The target is coenzyme PQQ synthesis protein D from Methylacidimicrobium.

Target sequence: MDIAKRERLERAGEAVSTEIDGAIVILQTEDGIYYQLDGVGRRIWELLEEPASLEALVSALVAEFEVDKNRCLADTEALLGELLERRLVRRVGDFR

Starting nanobody, numbered sequentially along its chain: QVQLVESGGGLVQAEGSLRLSCLVSGDLSNALFIGWYRQAPGKQREFVARIDPLGVRVYADSVRGRFTISKDNSKKTLYLQMGSLQPEDTAVYYCRLRDSSSYWGQGTQVTVSS

Here is the predicted structure of the unmutated complex.
């Protein structure tokens, strides 16, 4: 899934998440799976409480964690691509 | 190239626990995720759990609350802690690493007796 660096993404309105034992849990009922996010993955989900671009997310993560920028970009893009495919995240202005 | 070796399977009674290990060797610089799949006799291989470089864990709903995936980077080992095991968890469990292609281990048998 290709994501332009300045394209803004947001949590899908249907995404249901809750906190359990310091991790965020997201239920994807249609596919029968669930996500457990802590650390960097949790922070990405928190930052998406408001619309954000891939570029903005990576900039925030590099400022807060000891991570390589190029690796963080690749890993974050891969996660966002999966979340888009699973309809847990959507492009700003993309209505179902 | 990547090599995966599973271990830790065995025979266990229902409600018991096992911990599976997957020793990883080779070049992991492009890995997208590493995880566990299982195949029961006469059934298709199914997803169990995976973890990505950001530490995001994904589980099949069928193992929710019973299985925990983890990794130890210093030992290059992926773990699956399986609790509250039931006879329907009986399967060959496979470690999988995904990059541009997929790498699979040989599998380890888990048998849960009632």
């Amino acid at each position: 899934m290709d994501i332009a660096k300045r394209e803004r993404l947001e949590r899908a309105g249907e995404a249901v998440s809750t906190e359990i034992d310091g991790a965020i849990v997201i239920l994807q009922t249609e596919d029968g799976i669930y996500y457990q996010l802590d650390g960097v993955g949790r922070r990405i989900w928190e930052l998406l409480e408001e619309p954000a671009s891939l570029e903005a997310l990576v900039s925030a993560l590099v400022a807060e964690f000891e991570v390589d920028k190029n690796r963080c970009l690749a890993d974050t893009e891969a996660l966002l691509g999966e979340l888009l495919e699973r309809r847990l995240v959507r492009r700003v202005g993309d209505f179902r | 190239q990547v090599q995966l070796v599973e271990s830790g399977g065995g025979l266990v009674q229902a409600e018991g626990s096992l911990r599976l290990s997957c020793l990883v060797s080779g070049d992991l610089s492009n890995a997208l995720f590493i995880g566990w799949y299982r195949q029961a006799p006469g059934k298709q291989r199914e997803f169990v759990a995976r973890i990505d470089p950001l530490g995001v864990r994904v589980y099949a709903d069928s193992v929710r609350g019973r299985f925990t995936i983890s990794k130890d980077n210093s030992k290059k080992t992926l773990y699956l802690q399986m609790g509250s095991l039931q006879p329907e968890d009986t399967a060959v469990y496979y470690c999988r690493l995904r990059d541009s292609s997929s790498y699979w281990g040989q599998g380890t048998q888990v048998t849960v007796s009632s």

Nothing here is measured in a lab: both the structures and the effects of mutations are computed predictions.

Step 1 mutates the binder's leucine 54 to tyrosine, which is predicted to be very harmful. In the starting design, Leu54 sits in CDR2 and rests against Val40, Asp75 and Leu79, all in helices of the target. With tyrosine there, the nanobody cannot be placed reliably on the target. The larger, polar-tipped ring probably fits poorly in a partly hydrophobic site that suits leucine. The starting design remains the running best.

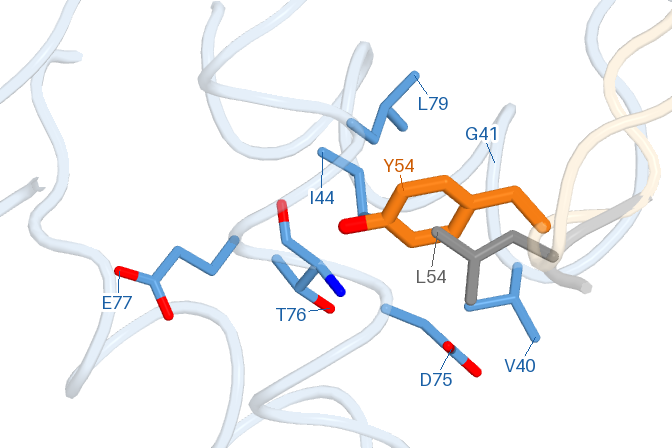
Leucine 54 to tyrosine, overlaid on the earlier pose, with the old side chain gray, the new one orange and target residues including Val40, Asp75 and Leu79 blue. In every panel, a dashed line is a polar contact in that particular model; the text goes by what most predictions agree on, which may be fewer bonds.

Step 2 changes serine 29 to glutamate in the binder's CDR1, and the predicted harm is severe. Ser29 only grazes the target's Arg71, yet the variant has no dependable modelled complex. A negative charge near an arginine might be expected to help, so the contacts do not explain this result. Serine stays.

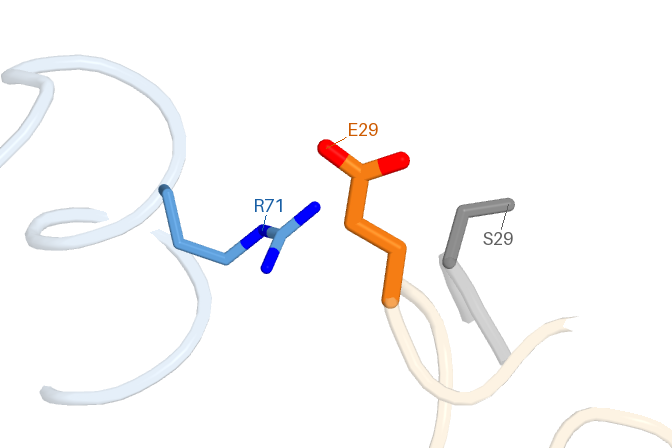
Serine 29 to glutamate, overlaid on the earlier pose beside the target's Arg71.

In step 3, aspartate 52 to tyrosine in CDR2 is predicted to be harmless, leaving the design about level. Asp52 hardly reaches the target's Leu79, whereas tyrosine lies against target Ala78 and Glu82 and hydrogen bonds to the latter. Binder Leu32 also meets Ala78, and binder Gly55 gains a backbone hydrogen bond with target Asp38. In exchange, the binder's Phe47 and Val58 leave target Ile33, and its Leu54 leaves Leu79. The gains and losses may simply cancel, and the mutation is not kept.

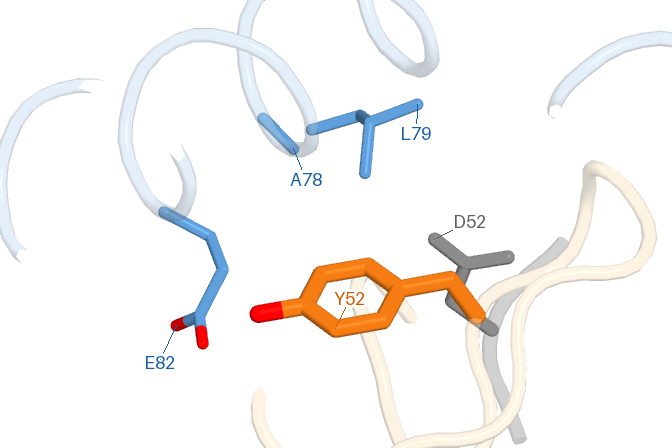
Aspartate 52 to tyrosine, with the target's Ala78, Leu79 and Glu82.

Step 4 takes tyrosine 59 to threonine in CDR2 and is predicted to be highly harmful. Tyr59 holds Tyr34, on a strand of the target, in two ways: through a hydrogen bond between their backbones and through packing. The threonine variant finds no convincing position on the target. Threonine generally suits strands, so the likelier problem is the loss of the broad aromatic surface. The starting design is still the running best.

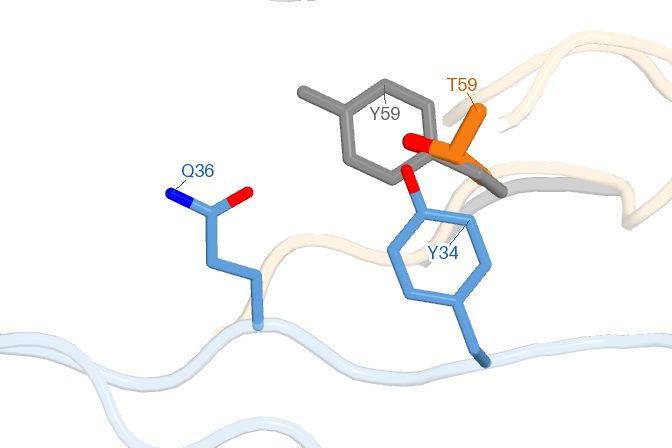
Tyrosine 59 to threonine, overlaid on the earlier pose next to the target's Tyr34 and Gln36.

Step 5 combines aspartate 52 to leucine with proline 53 to glutamine, and this CDR2 pair is predicted to be helpful. Leu52 settles against the target's Glu82, while Gln53 keeps the contact that proline makes with target Asp75. Nearby, binder Gly55 gains a backbone hydrogen bond with target Asp38. Removing a negative charge near Glu82 could ease repulsion, and removing proline could let the loop adjust, but neither mutation can be credited alone. Both enter the running best.

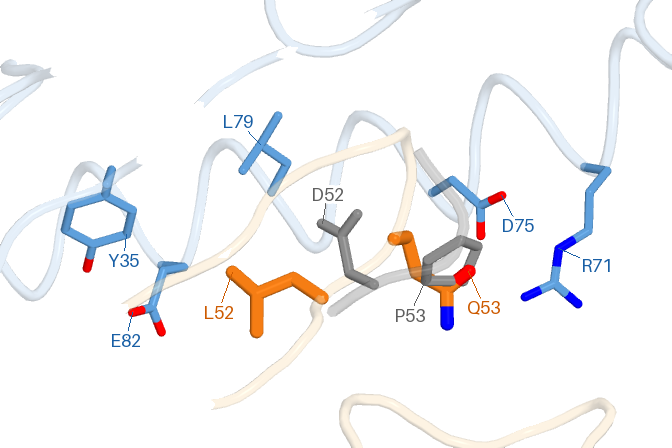
Aspartate 52 to leucine and proline 53 to glutamine, with target residues including Asp75, Leu79 and Glu82.

Leucine 54 to valine, in step 6, is predicted to be very harmful. In the running best, binder Leu54 touches the target's Val40, Asp75 and Leu79 and also makes a backbone hydrogen bond with its Gly41. Valine keeps all of these and lies against Gly41 too. Elsewhere, binder Ala31 and Leu52 gain contacts with target Arg71 and Leu79 respectively, while binder Val58 loses target Ile33. These shifts hardly account for so large a drop, though the shorter side chain may fill the site less well. Leucine is retained.

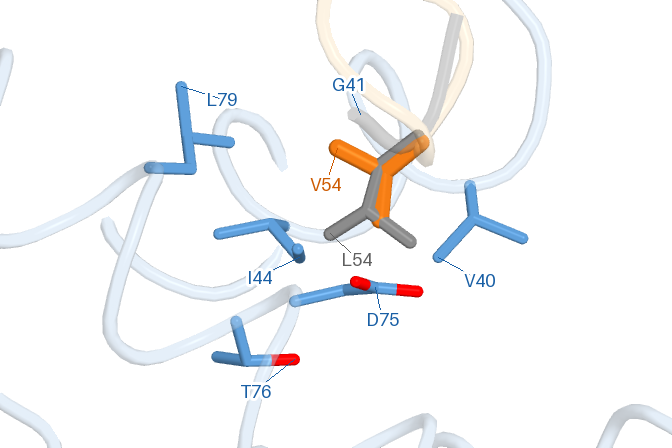
Leucine 54 to valine, among target residues including Val40, Gly41, Asp75 and Leu79.

Step 7 changes leucine 52 to tyrosine, with a strongly harmful predicted effect. Tyrosine trades leucine's packing against target Glu82 for a hydrogen bond to it and a contact with target Ala78. As in step 3, binder Leu54 loses target Leu79 and binder Val58 loses target Ile33, suggesting that the ring displaces the nanobody from these hydrophobic contacts. Tyrosine matches aspartate in the starting design but falls far short of leucine in this one, so Leu52 stays.

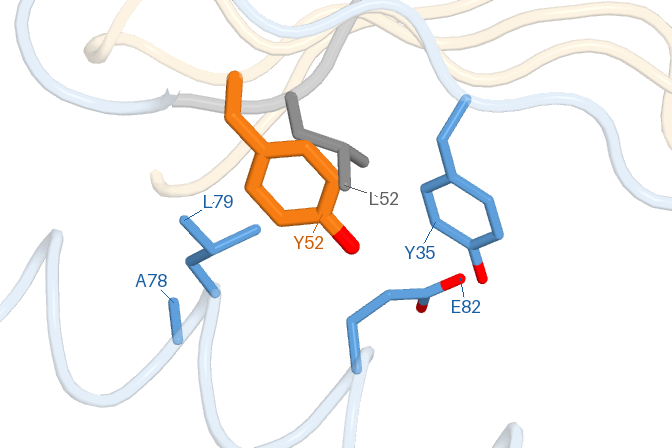
Leucine 52 to tyrosine, with the target's Tyr35, Ala78, Leu79 and Glu82.

In step 8, the CDR2 mutation arginine 57 to tyrosine is predicted to be helpful. Arg57 pairs its backbone with the target's Gln36 and forms a salt bridge with target Asp38. Tyrosine preserves the backbone bond and gives up the salt bridge, while binder Asn30 gains a hydrogen bond to target Arg71. The charge pair thus appears dispensable. Tyrosine's preference for extended backbones may support the strand pairing, although the contacts do not settle the cause. Tyr57 joins the running best.

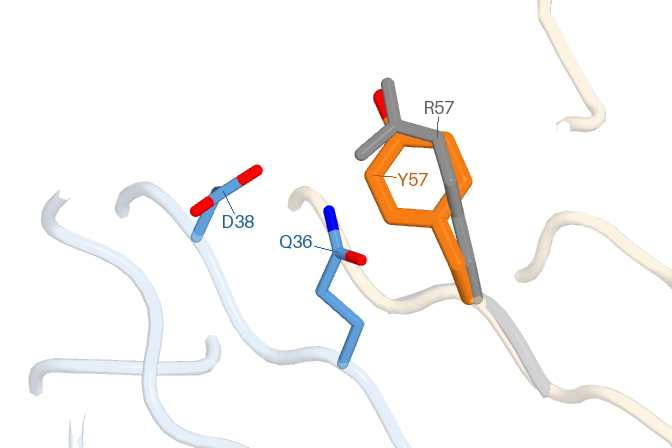
Arginine 57 to tyrosine, beside the target's Gln36 and Asp38.

Step 9 pairs valine 56 to alanine with tyrosine 59 to methionine, a combination predicted to be severely harmful. In CDR2, Val56 nestles against the target's Leu37 and Leu79, and Tyr59 lies against its Tyr34. No trustworthy arrangement of the complex emerges for the variant. One mutation shrinks a hydrophobic side chain and the other removes a ring, so either or both could be responsible. Neither is kept.

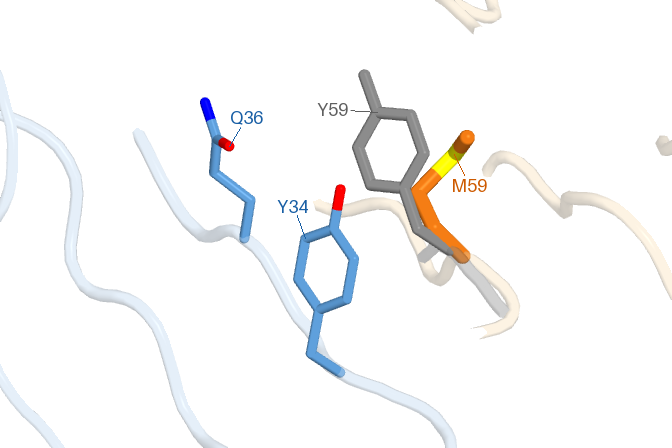
Tyrosine 59 to methionine, with the target's Tyr34 and Gln36.

Tyrosine 59 to isoleucine follows in step 10 and is predicted to be very harmful. Isoleucine still touches the target's Tyr34 and keeps the backbone bond to it, while binder Asn30 loses its hydrogen bond to target Arg71. Taken with the threonine result, this suggests that merely reaching Tyr34 is not enough, and that a branched side chain is a poor substitute for a flat ring. The running best is unchanged.

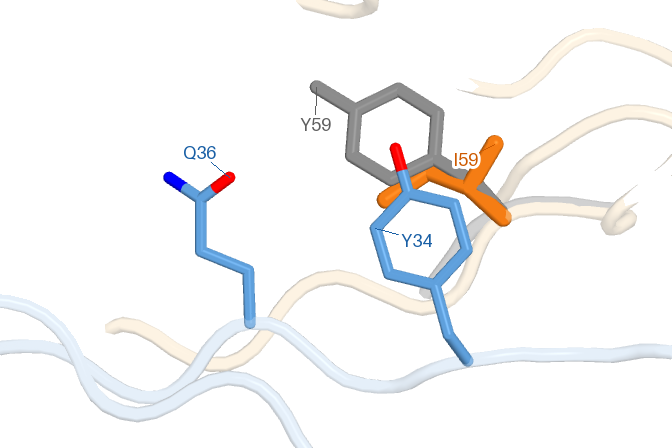
Tyrosine 59 to isoleucine, next to the target's Tyr34 and Gln36.

Step 11 mutates serine 29 to arginine, which is predicted to be harmless but brings no real gain. In the running best, this CDR1 residue hydrogen bonds to the target's Arg71 through its backbone, and arginine does the same despite the like charge. Binder Asn30 again loses its bond to Arg71, here without apparent cost, so that loss is unlikely to explain step 10. Ser29 remains.

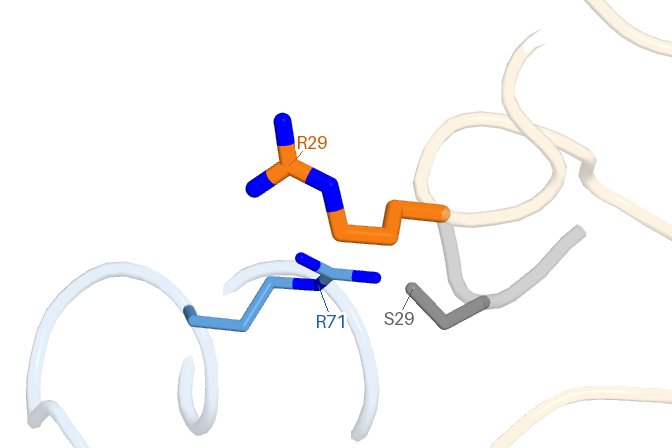
Serine 29 to arginine, beside the target's Arg71.

Step 12 applies leucine 54 to tyrosine to the current running best, and the mutation is predicted to be highly harmful. This time the complex can be modelled. Tyrosine keeps the backbone bond with target Gly41 and the contacts with target Val40 and Asp75, but it reaches the target's Cys72 and loses its Leu79. The longer ring seems unable to sit where leucine does, and the mutation is discarded.

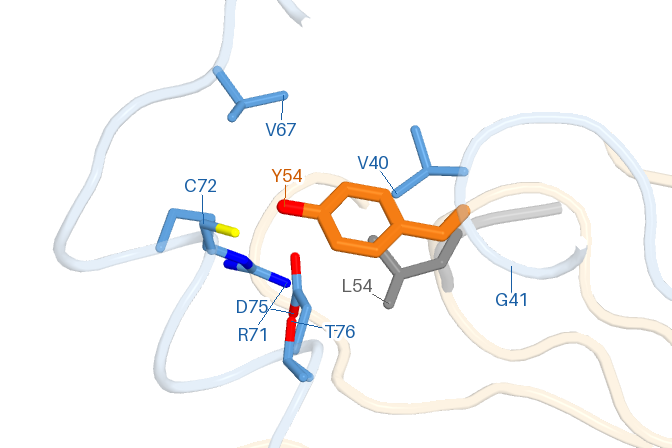
Leucine 54 to tyrosine, among target residues including Val40, Gly41, Cys72 and Asp75.

In step 13, glycine 55 to glutamine in CDR2 has a helpful predicted effect. Gly55 offers the target's Asp38 only a backbone hydrogen bond. Glutamine keeps that bond and adds packing against the same residue. A flexible, uncharged polar side chain plausibly suits this target loop, covering more surface without repelling the aspartate. Gln55 is carried forward in the running best.

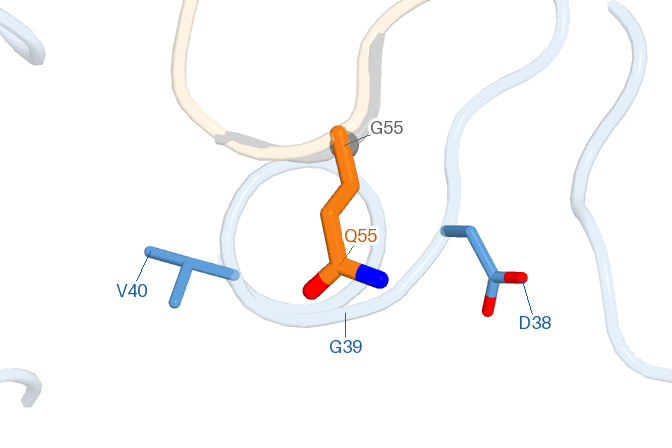
Glycine 55 to glutamine, with the target's Asp38, Gly39 and Val40.

Step 14 changes glutamine 55 to tryptophan and is predicted to be harmful. Tryptophan retains both interactions with the target's Asp38 and extends to its Gly39, so no lost contact explains the decline. A rigid, largely nonpolar ring may match this polar loop less well than glutamine does, even though it touches more of it. Gln55 stays.

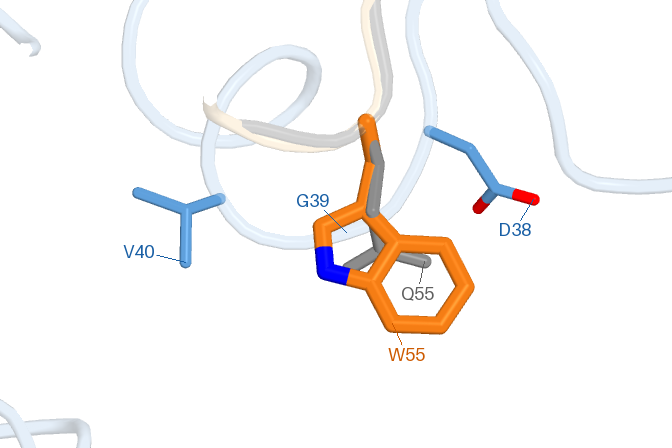
Glutamine 55 to tryptophan, with the target's Asp38, Gly39 and Val40.

For step 15, tyrosine 59 to tryptophan, the predicted effect is harmful. Tryptophan maintains the backbone bond and the packing with target Tyr34, but binder Tyr57 no longer rests against target Gln36 as it does in the running best. The penalty is milder than with threonine or isoleucine. That fits a site that favors an aromatic ring, though a larger one may disturb the neighboring contacts. Tyrosine is retained.

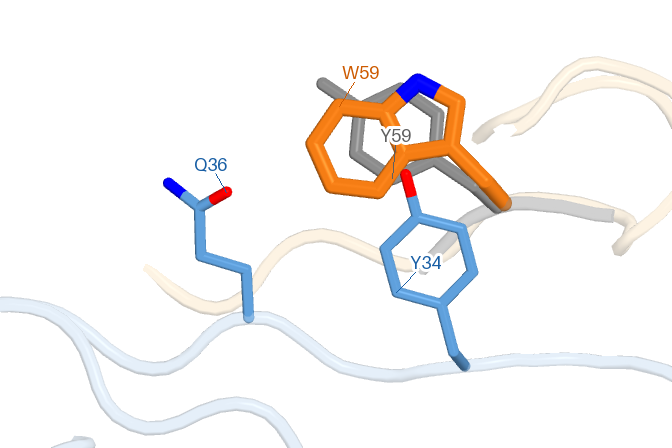
Tyrosine 59 to tryptophan, beside the target's Tyr34 and Gln36.

Step 16 makes two CDR2 mutations, valine 58 to leucine and tyrosine 59 to phenylalanine, which together are predicted to be harmful. Leu58 touches the target's Ile33 and Tyr35 just as valine does, and Phe59 keeps both interactions with target Tyr34. The contacts therefore offer no explanation. The cost could lie in leucine's different shape, the missing tyrosine hydroxyl or both, and the pair is dropped.

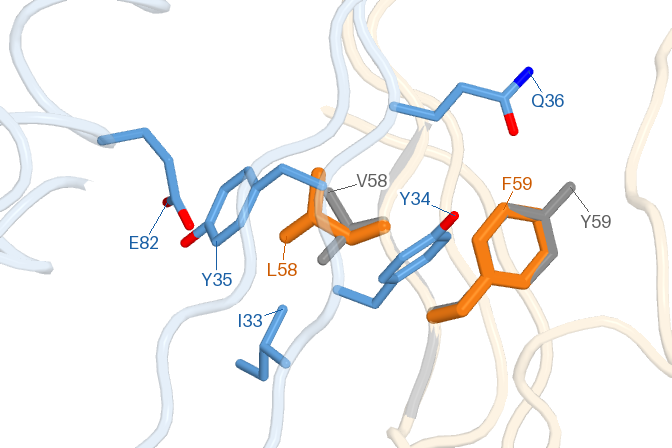
Valine 58 to leucine and tyrosine 59 to phenylalanine, with target residues including Ile33, Tyr34 and Tyr35.

In step 17, leucine 54 to phenylalanine together with tyrosine 59 to arginine is predicted to be very harmful. Phe54 keeps leucine's packing partners and adds the target's Ile44 and Thr76, but loses the backbone bond with target Gly41. Arg59 keeps its backbone bond with target Tyr34 but loses the packing. Between them, binder Gln55 loses its backbone bond with target Asp38, and binder Tyr57 stops lying against target Gln36. CDR2 appears less well seated, though the blame cannot be divided between the mutations. Neither is adopted.

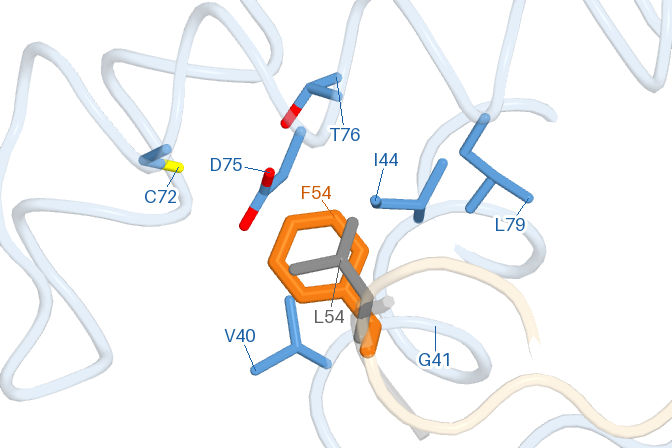
Leucine 54 to phenylalanine, among target residues including Val40, Ile44, Asp75, Thr76 and Leu79.

Step 18 takes valine 58 to isoleucine, which is predicted to be harmful. Isoleucine keeps the contacts with the target's Ile33 and Tyr35 and also reaches its Glu82, but binder Val56 loses target Leu37. Even one extra carbon may be enough to shift this closely fitted stretch, trading a hydrophobic contact for a less useful one with an acidic residue. Val58 stays.

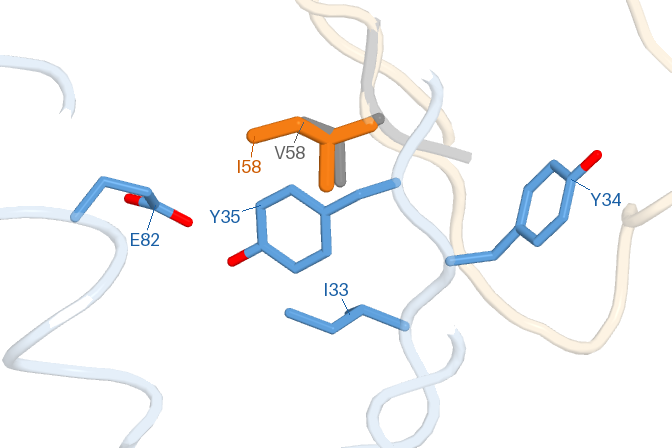
Valine 58 to isoleucine, with the target's Ile33, Tyr34, Tyr35 and Glu82.

The best design overall is the one from step 13, carrying aspartate 52 to leucine, proline 53 to glutamine, glycine 55 to glutamine and arginine 57 to tyrosine. It is predicted to be far better than the starting nanobody, and its interface is modelled with confidence.

Final sequence: QVQLVESGGGLVQAEGSLRLSCLVSGDLSNALFIGWYRQAPGKQREFVARILQLQVYVYADSVRGRFTISKDNSKKTLYLQMGSLQPEDTAVYYCRLRDSSSYWGQGTQVTVSS

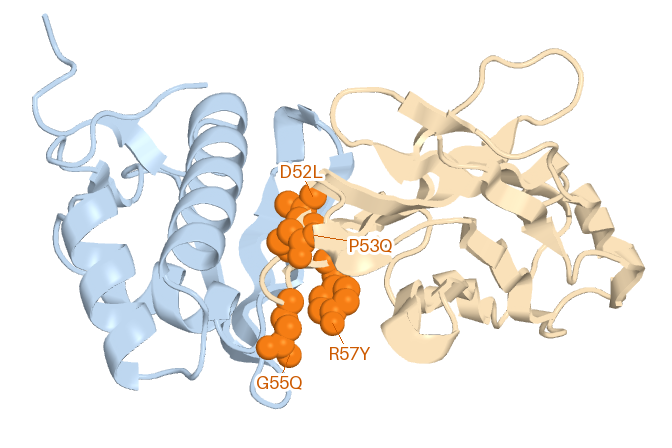
The whole final complex, with the target pale blue, the binder pale orange and the side chains that differ from the start shown as orange spheres.

The predictions favor a binder whose CDR2 runs along the target's strand, backbone to backbone. Binder Gln55, Tyr57 and Tyr59, followed by framework Asp61, pair with target Asp38, Gln36, Tyr34 and Gly32 respectively, and binder Leu54 bonds to target Gly41. The clearest side-chain preferences are leucine at 54, against the target's Val40, Asp75 and Leu79, and tyrosine at 59, against its Tyr34. Every variant that replaces either fares worse. Compact valines at 56 and 58 cover the target's Leu37, Leu79, Ile33 and Tyr35, although position 56 is never tested alone. Around this core, binder Phe47 meets target Ile33, binder Arg64 meets target Tyr34, and binder Arg50 forms a salt bridge with target Glu82 while lying near the like-charged target Arg86. None of these three binder residues is varied.

The predicted gains come from the positions beside those anchors: leucine at 52 together with glutamine at 53, a neutral polar glutamine at 55, and tyrosine at 57. The predictions disfavor a ring or a shorter side chain at 54, a nonaromatic or oversized residue at 59, extra bulk at 58, tryptophan at 55, tyrosine in place of Leu52 and glutamate at 29. On this target, a side chain that touches more residues often fares worse, so an added contact looks worthwhile only when the backbone pairing and the existing hydrophobic fit survive.